The target is bacterial 4-oxalocrotonate tautomerase: MPLLRIDMIEGRSDEDLQRLLDTVQSCVVEAFGVPETDRYQIVHEHKPGRMVFLDTGLGFTRSDQMISIQFFTSPRTHVEKMKVYKLLAENLEHTCGLDPNDLLISVFTNREEDWSFAQGEAQYVTGRLP

The starting antibody Fv, with heavy (HC) and light (LC) chains each numbered sequentially, is: VH: QVQLTESGPGLVAPSQSLSITCTVSGFSLTDYSVHWVRQPPGKGLEWLVVIWSFGNTNYNSALKSRLSISKDNSKSQVFLKMNSLQTDDTAMYYCARGYTMDYWGQGTTLTVSS VL: DIELTQSPATLSVTPGDSVSLSCRASQSVSNKLHWYQQKSHESPRLLIKYISTLLSGIPSRFSGSGSGTDFTLSINSVETEDFGMYFCQQSYNYPWTFGGGTKLEIK

Predicted structure:
């Protein structure tokens, strides 16, 4: 199960944001092979000046269109991670006009016991989820 | 190997409707948007409409009442319809791939004349 | 609508000259500014996306710069195949708009 935190500077229309979120979900489904219903996305919109991304000396030029995607997810393979990075960069550009230089991704791995979807139950641990 | 090819009627009379088709290859319409852009003879470029990979659309508001766009993902085709043609709709009509319009068709000429 | 004003309208040069083409937007377009080349009887060709990113296969003599409302396409040492029309285009607000173009021609 991937939970995504998506941080951006405010200013995208609701229509553009919906297209962005749908694109992200499509990439996650293809790369991780999860069901389409495994969709948890939290968008945080920040005022100008509240996201400070430099380039780590790599020579990237970033803009106020920058997006950070943090994954909180069950373990993913190296191949799945490389695939999701590539798909996100490509498809967010193709469908949303996101410059690949504006996309930052980081992945935080957790375990089945780290999830409770409702009712105070750990559904992976109790077997209610496979 | 990415290709876009426009096909249309060439010559139409005023007040009639235009239907033009963009046939694409080398990519999937489920992954890329397609735009329509026109260019009157000897003039600049005018963006008309986009259909996004998920099927939603955005129109140039000046033309929205006369335009419609649709697609068939399985046939790799995008369709543009324009109603109530006038002589100033005479132009080359292009389809182009993706947000940045990185690949263009060769265009199809529309002439609106009596 | 966001208006893009390109100058000069025509630029006559000798091969080997270096040139700069201007595009000015009526309001900020962030980094959503792109450059196209159109040769006679051809479709437009994307040269530069997001102000300064060259497309694969575009010669390194082309470069883009600018920010906000003022943008520049530079060609270092113009070659004979570079003559034609150049358009800037914004994808920040609907409708998307193109500049009126700059014609680069042989002197």
């Amino acid at each position: 199960m991937p939970l995504l935190r998506i941080d951006m500077i405010e200013g995208r229309s609701d229509e553009d944001l919906q297209r962005l979120l749908d694109t992200v979900q499509s990439c996650v489904v293809e790369a991780f092979g999860v069901p389409e219903t495994d969709r948890y996305q939290i968008v945080h919109e920040h005022k100008p000046g509240r996201m400070v991304f430099l380039d780590t000396g790599l020579g990237f030029t970033r803009s106020d269109q920058m997006i950070s995607i943090q994954f909180f997810t069950s373990p993913r393979t190296h191949v799945e991670k490389m695939k999701v990075y590539k798909l996100l960069a490509e498809n967010l550009e193709h469908t949303c006009g996101l410059d690949p230089n504006d996309l930052l991704i980081s992945v935080f791995t957790n375990r089945e016991e780290d999830w409770s979807f409702a009712q105070g139950e750990a559904q992976y641990v109790t077997g209610r989820l496979p | 190997q990415v290709q876009l090819t426009e096909s249309g009627p060439g010559l139409v009379a005023p007040s009639q409707s235009l239907s033009i088709t963009c046939t694409v290859s080398g990519f999937s319409l489920t992954d890329y948007s397609v735009h329509w852009v026109r260019q009157p003879p000897g003039k600049g470029l005018e963006w008309l409409v986009v259909i996004w990979s998920f099927g939603n659309t955005n129109y140039n508001s000046a033309l929205k009442s006369r335009l419609s766009i649709s697609k068939d993902n399985s046939k790799s085709q995008v369709f543009l319809k324009m109603n109530s043609l006038q002589t100033d709709d005479t132009a080359m009509y292009y389809c182009a791939r993706g947000y940045t319009m990185d690949y263009w068709g060769q265009g199809t000429t529309l002439t609106v004349s009596s | 609508d966001i208006e893009l004003t390109q100058s000069p309208a025509t630029l006559s040069v000798t091969p080997g000259d270096s040139v700069s083409l201007s595009c000015r937007a009526s309001q900020s377009v962030s980094n959503k500014l792109h450059w196209y080349q159109q040769k006679s009887h051809e479709s437009p060709r994307l040269l530069i996306k997001y102000i300064s990113t060259l497309l694969s296969g575009i010669p390194s003599r082309f470069s883009g710069s600018g920010s906000g409302t003022d943008f520049t396409l530079s060609i270092n040492s113009v070659e004979t195949e570079d003559f034609g029309m150049y358009f800037c285009q914004q994808s920040y607000n609907y409708p998307w708009t193109f500049g009126g173009g700059t014609k680069l021609e042989i002197k």

All structures and effects on binding described here are predicted by computation rather than measured.

## HC N56S/LC N31V

HC N56 only grazes target residues E15 and R19, whereas LC N31 rests against target S63 and hydrogen-bonds to it and to D102. The double mutant scores far below the starting design, which remains the current lead. No reliable complex is predicted. Valine cannot make asparagine's side-chain hydrogen bonds, a plausible cause, although the substitutions are not tested separately.

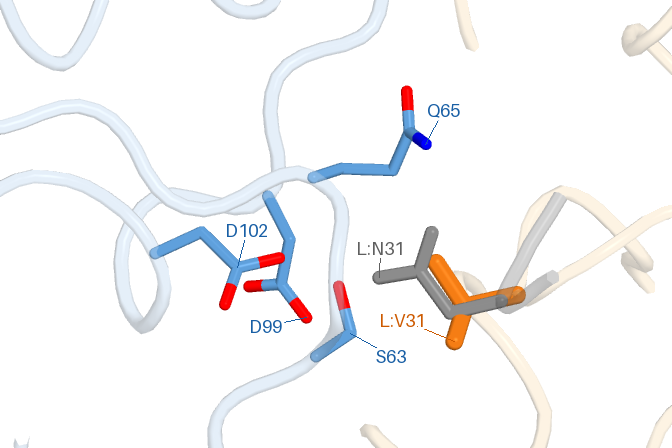
LC N31V with target S63, Q65, D99 and D102, showing the old side chain in gray, the new one in orange and target residues in blue. Only one of the repeated predictions is pictured each time, with dashes for its possible hydrogen bonds; only those that persist from model to model count as bonds in the text.

## HC W52G

HC W52 lies against target R19 and T95. Replacing it with glycine leaves predicted binding essentially unchanged, and the substitution is not kept. Glycine makes no lasting contact, but the interface adjusts: among other shifts, HC Y99 reaches target T95 while losing its backbone hydrogen bond to H94, and HC T100 meets target E93. The gains may offset the missing indole.

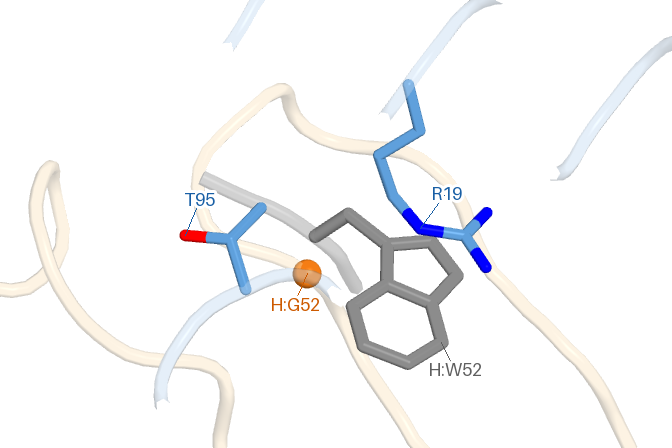
HC W52G with target R19 and T95.

## LC Y50M

LC Y50 covers target E93, G97 and D99 and hydrogen-bonds to the G97 backbone. Methionine here is predicted to diminish binding greatly. The mutant has no dependable binding mode, suggesting that a flexible chain cannot replace a flat ring on this surface.

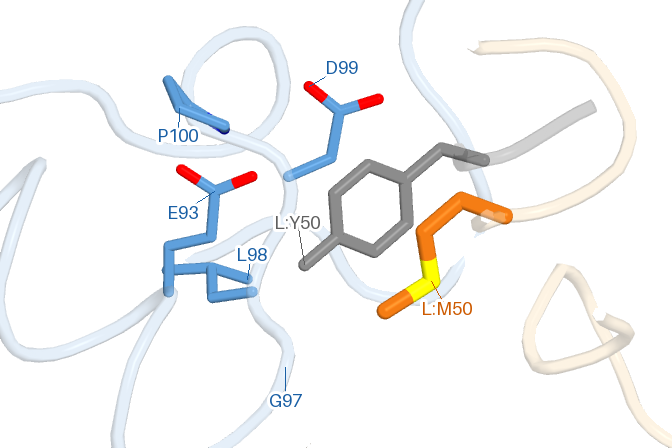
LC Y50M with target E93, G97, L98, D99 and P100.

## HC N56T/LC Y50F

Threonine replaces HC N56, at the fringe of target E15 and R19, while LC Y50, hydrogen-bonded to target G97, loses its hydroxyl. The mutant ranks far higher and becomes the current lead. LC F50 keeps the ring's packing without the hydrogen bond, and HC T56 makes no persistent contact. Target H94 now hydrogen-bonds to the HC D31 backbone instead of HC Y32. The hydroxyl thus appears dispensable, but the gain cannot be assigned to either substitution alone.

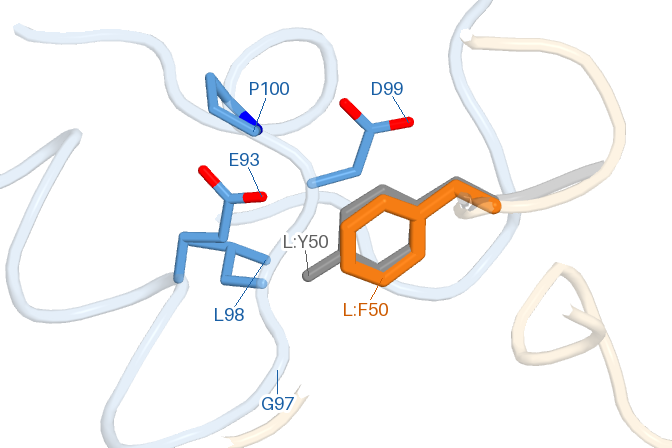
LC Y50F with target E93, G97, L98, D99 and P100.

## HC G98R

HC G98, in CDR-H3, only brushes target H94. With arginine there, the design is predicted to bind more tightly and takes over as the current lead. The new side chain lies against H94 and hydrogen-bonds to it, probably using space that glycine leaves empty.

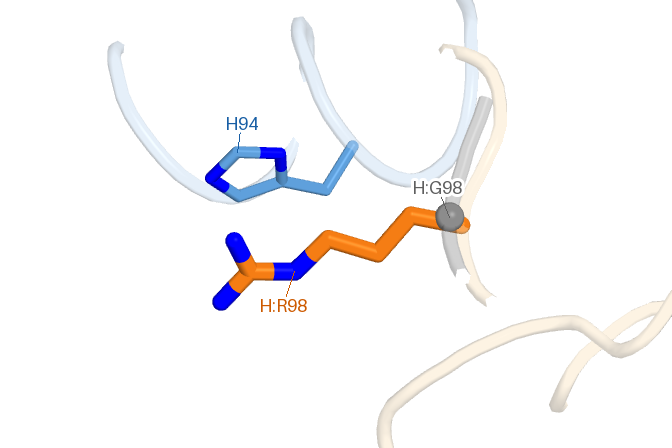
HC G98R with target H94.

## HC T100K/LC F50I

HC T100 has no stable contact with the target, while LC F50 sits on target E93, G97 and D99. This pair of substitutions ranks far lower than the current lead and yields no convincing complex. Branched isoleucine may fit poorly where the ring lay, though the added lysine could also contribute.

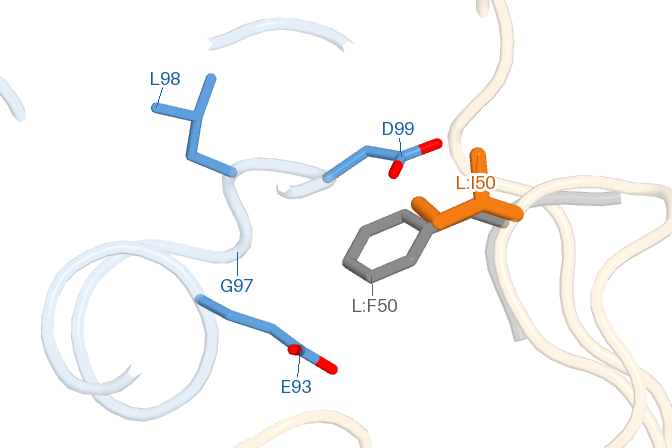
LC F50I, overlaid on the earlier design's pose, with target E93, G97, L98 and D99.

## HC S33Q/LC F50Q

Glutamine replaces both HC S33, which skims target H94, and LC F50, the ring over target G97 and its neighbors. Predicted binding is much weaker. The antibody cannot be placed with confidence, so the cause is uncertain, but a flexible polar amide is probably a poor substitute for aromatic packing.

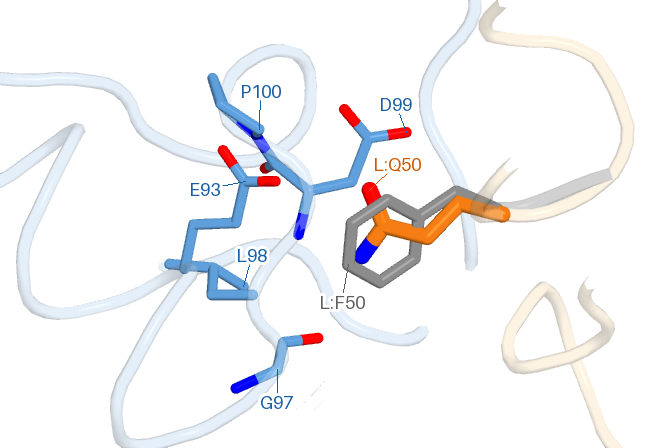
LC F50Q, overlaid on the earlier design's pose, with target E93, G97, L98, D99 and P100.

## HC F54Y

HC F54, in CDR-H2, leans on the helical target residues D22 and T23. The tyrosine mutant scores far below the current lead. It retains that packing and even adds a hydrogen bond to the D22 backbone, so the contacts do not explain the result. One possibility is that stripping water from the hydroxyl costs more than the bond returns.

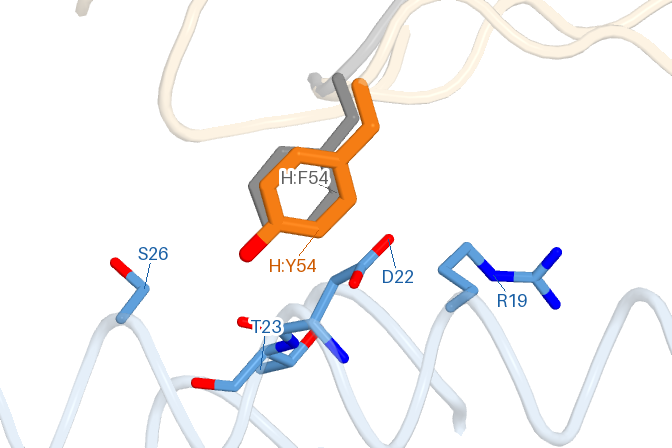
HC F54Y with target R19, D22, T23 and S26.

## HC Y99F/LC F50L

HC Y99 packs against target H94, C96 and G97 and shares a backbone-to-backbone hydrogen bond with H94; LC F50 covers the adjoining patch. Together, the substitutions are predicted to diminish binding sharply, and no trustworthy pose emerges. Phenylalanine preserves the HC ring, so the lost LC ring is the likelier cause, though a role for the hydroxyl is not excluded.

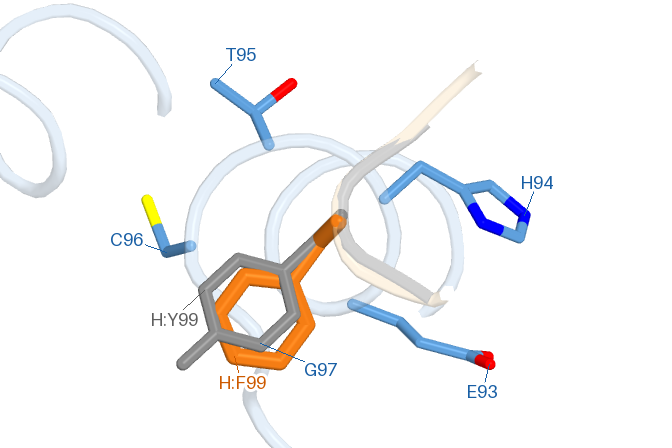
HC Y99F, overlaid on the earlier design's pose, with target E93, H94, T95, C96 and G97.

## HC Y99L/LC F50Y

Leucine replaces HC Y99 against target H94, C96 and G97, while LC F50, also touching target G97, reverts to tyrosine. The mutant ranks far lower, with no well-defined complex. Since LC Y50 supports a pose in the starting design, the loss of the HC ring is suspect, but the reversion may also undo an earlier gain.

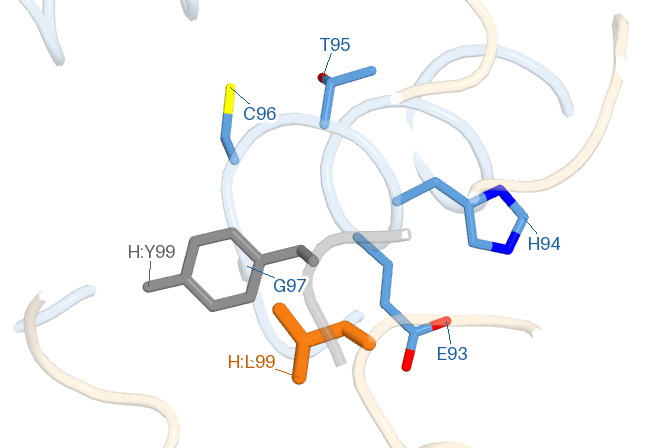
HC Y99L with target E93, H94, T95, C96 and G97.

## HC W52S/R98Q

In the current lead, HC W52 contacts target R19, and HC R98 packs and hydrogen-bonds with target H94. The double mutant is predicted to bind far more weakly. Serine scarcely reaches R19, and glutamine touches H94 without a hydrogen bond. HC Y99 also loses its hold on H94, although LC N31 gains a hydrogen bond to target D99. Because HC W52G was tolerated earlier, loosening around H94 seems the better explanation.

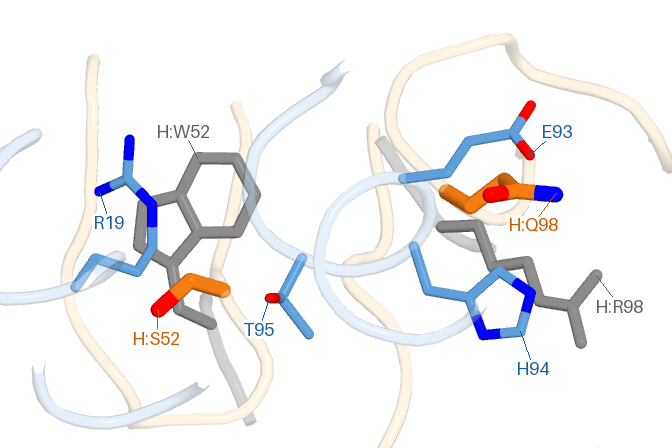
HC W52S/R98Q with target R19, E93, H94 and T95.

## HC S33N

HC S33, in CDR-H1, makes marginal contact with target H94. The asparagine mutant scores about level with the current lead and is not carried forward. Its amide only grazes target H94 and T95, apparently too lightly to matter.

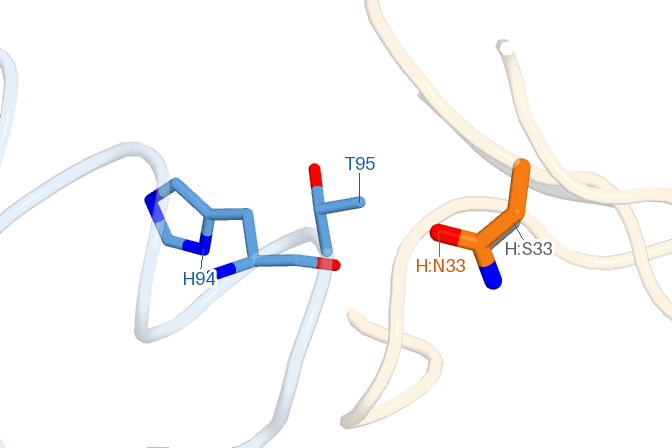
HC S33N with target H94 and T95.

## HC S53K

HC S53, in CDR-H2, is just within reach of target T95. Lysine is predicted to boost binding, making this mutant the current lead. HC K53 packs against T95 with no salt bridge evident, so the benefit may come from its long aliphatic stem more than from its charge.

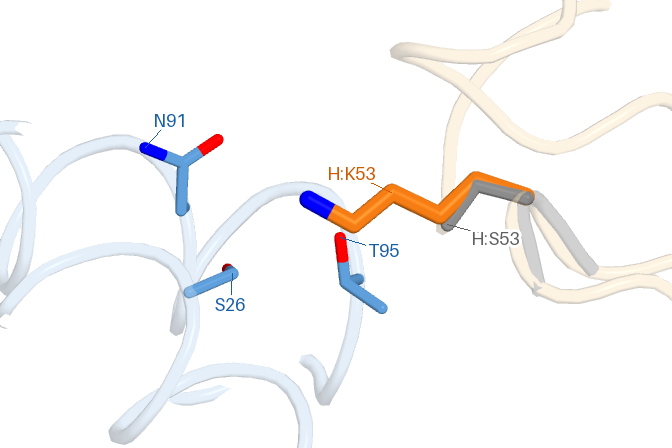
HC S53K with target S26, N91 and T95.

## LC S30G/Y94R

LC S30 hydrogen-bonds to target D64 and contacts Q65, while LC Y94 lightly touches target D16 and R19. The mutant scores below the current lead. Glycine retains only a faint contact with D64. Arginine forms salt bridges with target E15 and D16 but approaches the positively charged R19. That repulsion, the lost serine contacts or both may outweigh the new ion pairs.

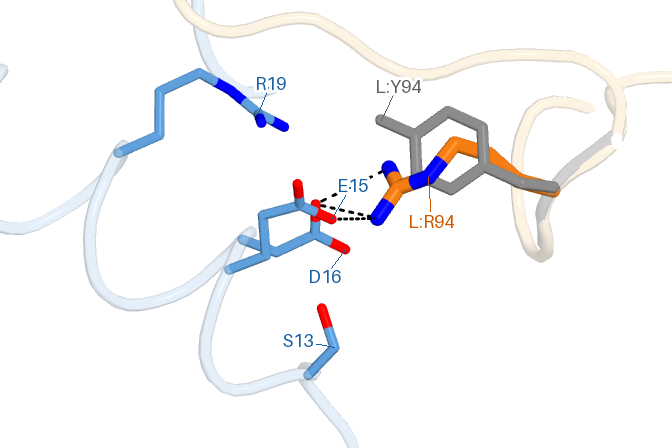
LC Y94R with target S13, E15, D16 and R19.

## LC K49R

The framework residue LC K49 forms a salt bridge with target E93. Exchanging it for arginine gives a mutant that ranks far lower. The salt bridge persists and packing against E93 is added, leaving no obvious explanation in the contacts. The bulkier guanidinium group may be harder to accommodate beside LC F50.

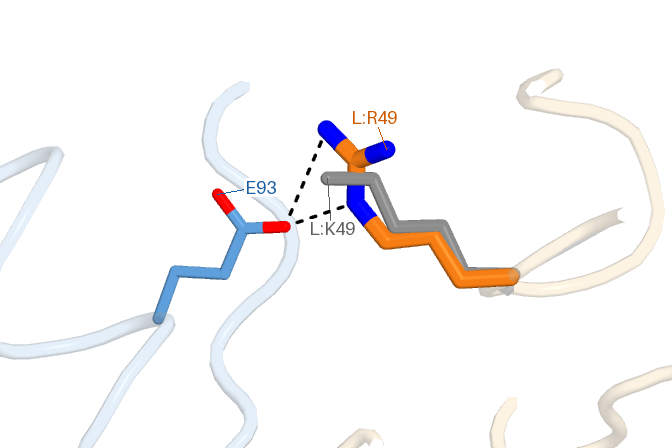
LC K49R with target E93.

## LC N31M

LC N31, in CDR-L1, hydrogen-bonds to target S63 and D102. With methionine in its place, the antibody is predicted to bind much more weakly and adopts no reliable pose. This single substitution echoes the mutant containing LC N31V, and suggests that the site needs a compact polar partner.

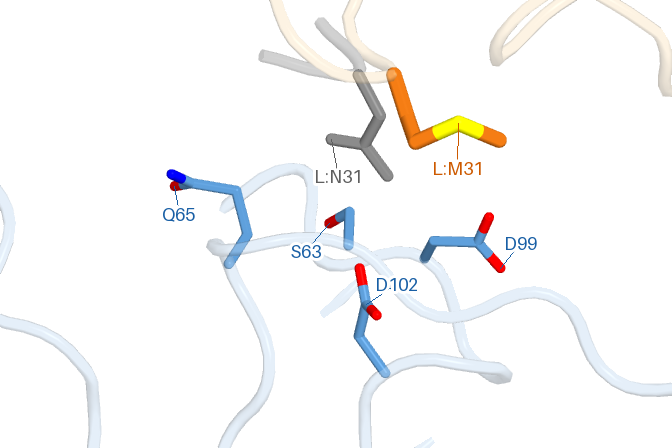
LC N31M with target S63, Q65, D99 and D102.

## LC F50L/Y94F

LC F50 rests on target E93, G97 and D99, and LC Y94 lies at the edge of target D16 and R19. The mutant scores far below the current lead, and its placement on the target is unresolved. LC Y94F is not tested alone, but the result matches every other mutant lacking an aromatic ring at LC position 50.

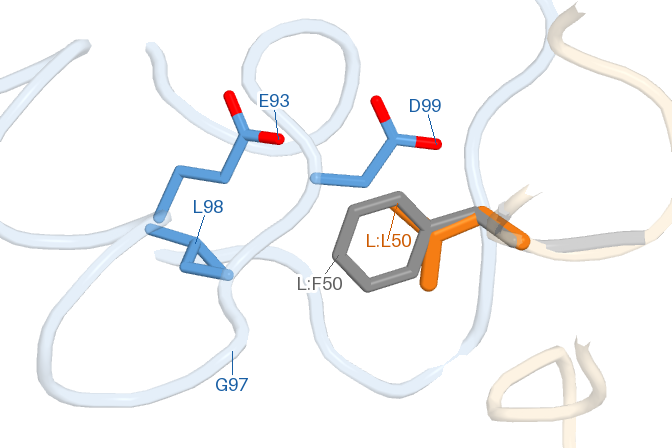
LC F50L, overlaid on the earlier design's pose, with target E93, G97, L98 and D99.

## The final design and the target's preferences

The best design carries HC S53K/N56T/G98R and LC Y50F, ranks far higher than the start and has a confidently predicted interface. Its sequence is: VH: QVQLTESGPGLVAPSQSLSITCTVSGFSLTDYSVHWVRQPPGKGLEWLVVIWKFGTTNYNSALKSRLSISKDNSKSQVFLKMNSLQTDDTAMYYCARRYTMDYWGQGTTLTVSS VL: DIELTQSPATLSVTPGDSVSLSCRASQSVSNKLHWYQQKSHESPRLLIKFISTLLSGIPSRFSGSGSGTDFTLSINSVETEDFGMYFCQQSYNYPWTFGGGTKLEIK

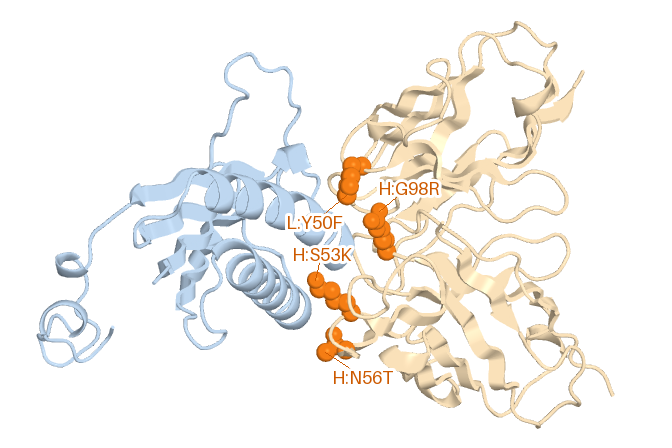
The final complex, with the target in pale blue, the binder in pale orange and side chains that differ from the start as orange spheres.

The predictions favor a binder centered on target E93 to D99, where a helix gives way to a loop. This stretch prefers an aromatic ring at LC position 50, with phenylalanine in the best design, and lysine at LC position 49 to pair with E93. HC Y99 also appears worth keeping, although it is only ever changed together with LC F50. Long side chains improve predicted binding where small ones hardly reach, as with HC R98 against target H94 and HC K53 against target T95.

On the flanks, the modelled interface uses small polar residues, LC N31 and LC S30, for hydrogen bonds to target S63, D102 and D64. It favors phenylalanine at HC position 54 against target D22 and T23. HC N58 hydrogen-bonds to target E15 but is untested, while HC W52 appears dispensable in the starting design.

The predictions argue against nonaromatic residues at LC position 50 and hydrophobic ones at LC position 31. They also disfavor HC F54Y and LC K49R, seemingly conservative substitutions that add contacts yet rank far lower.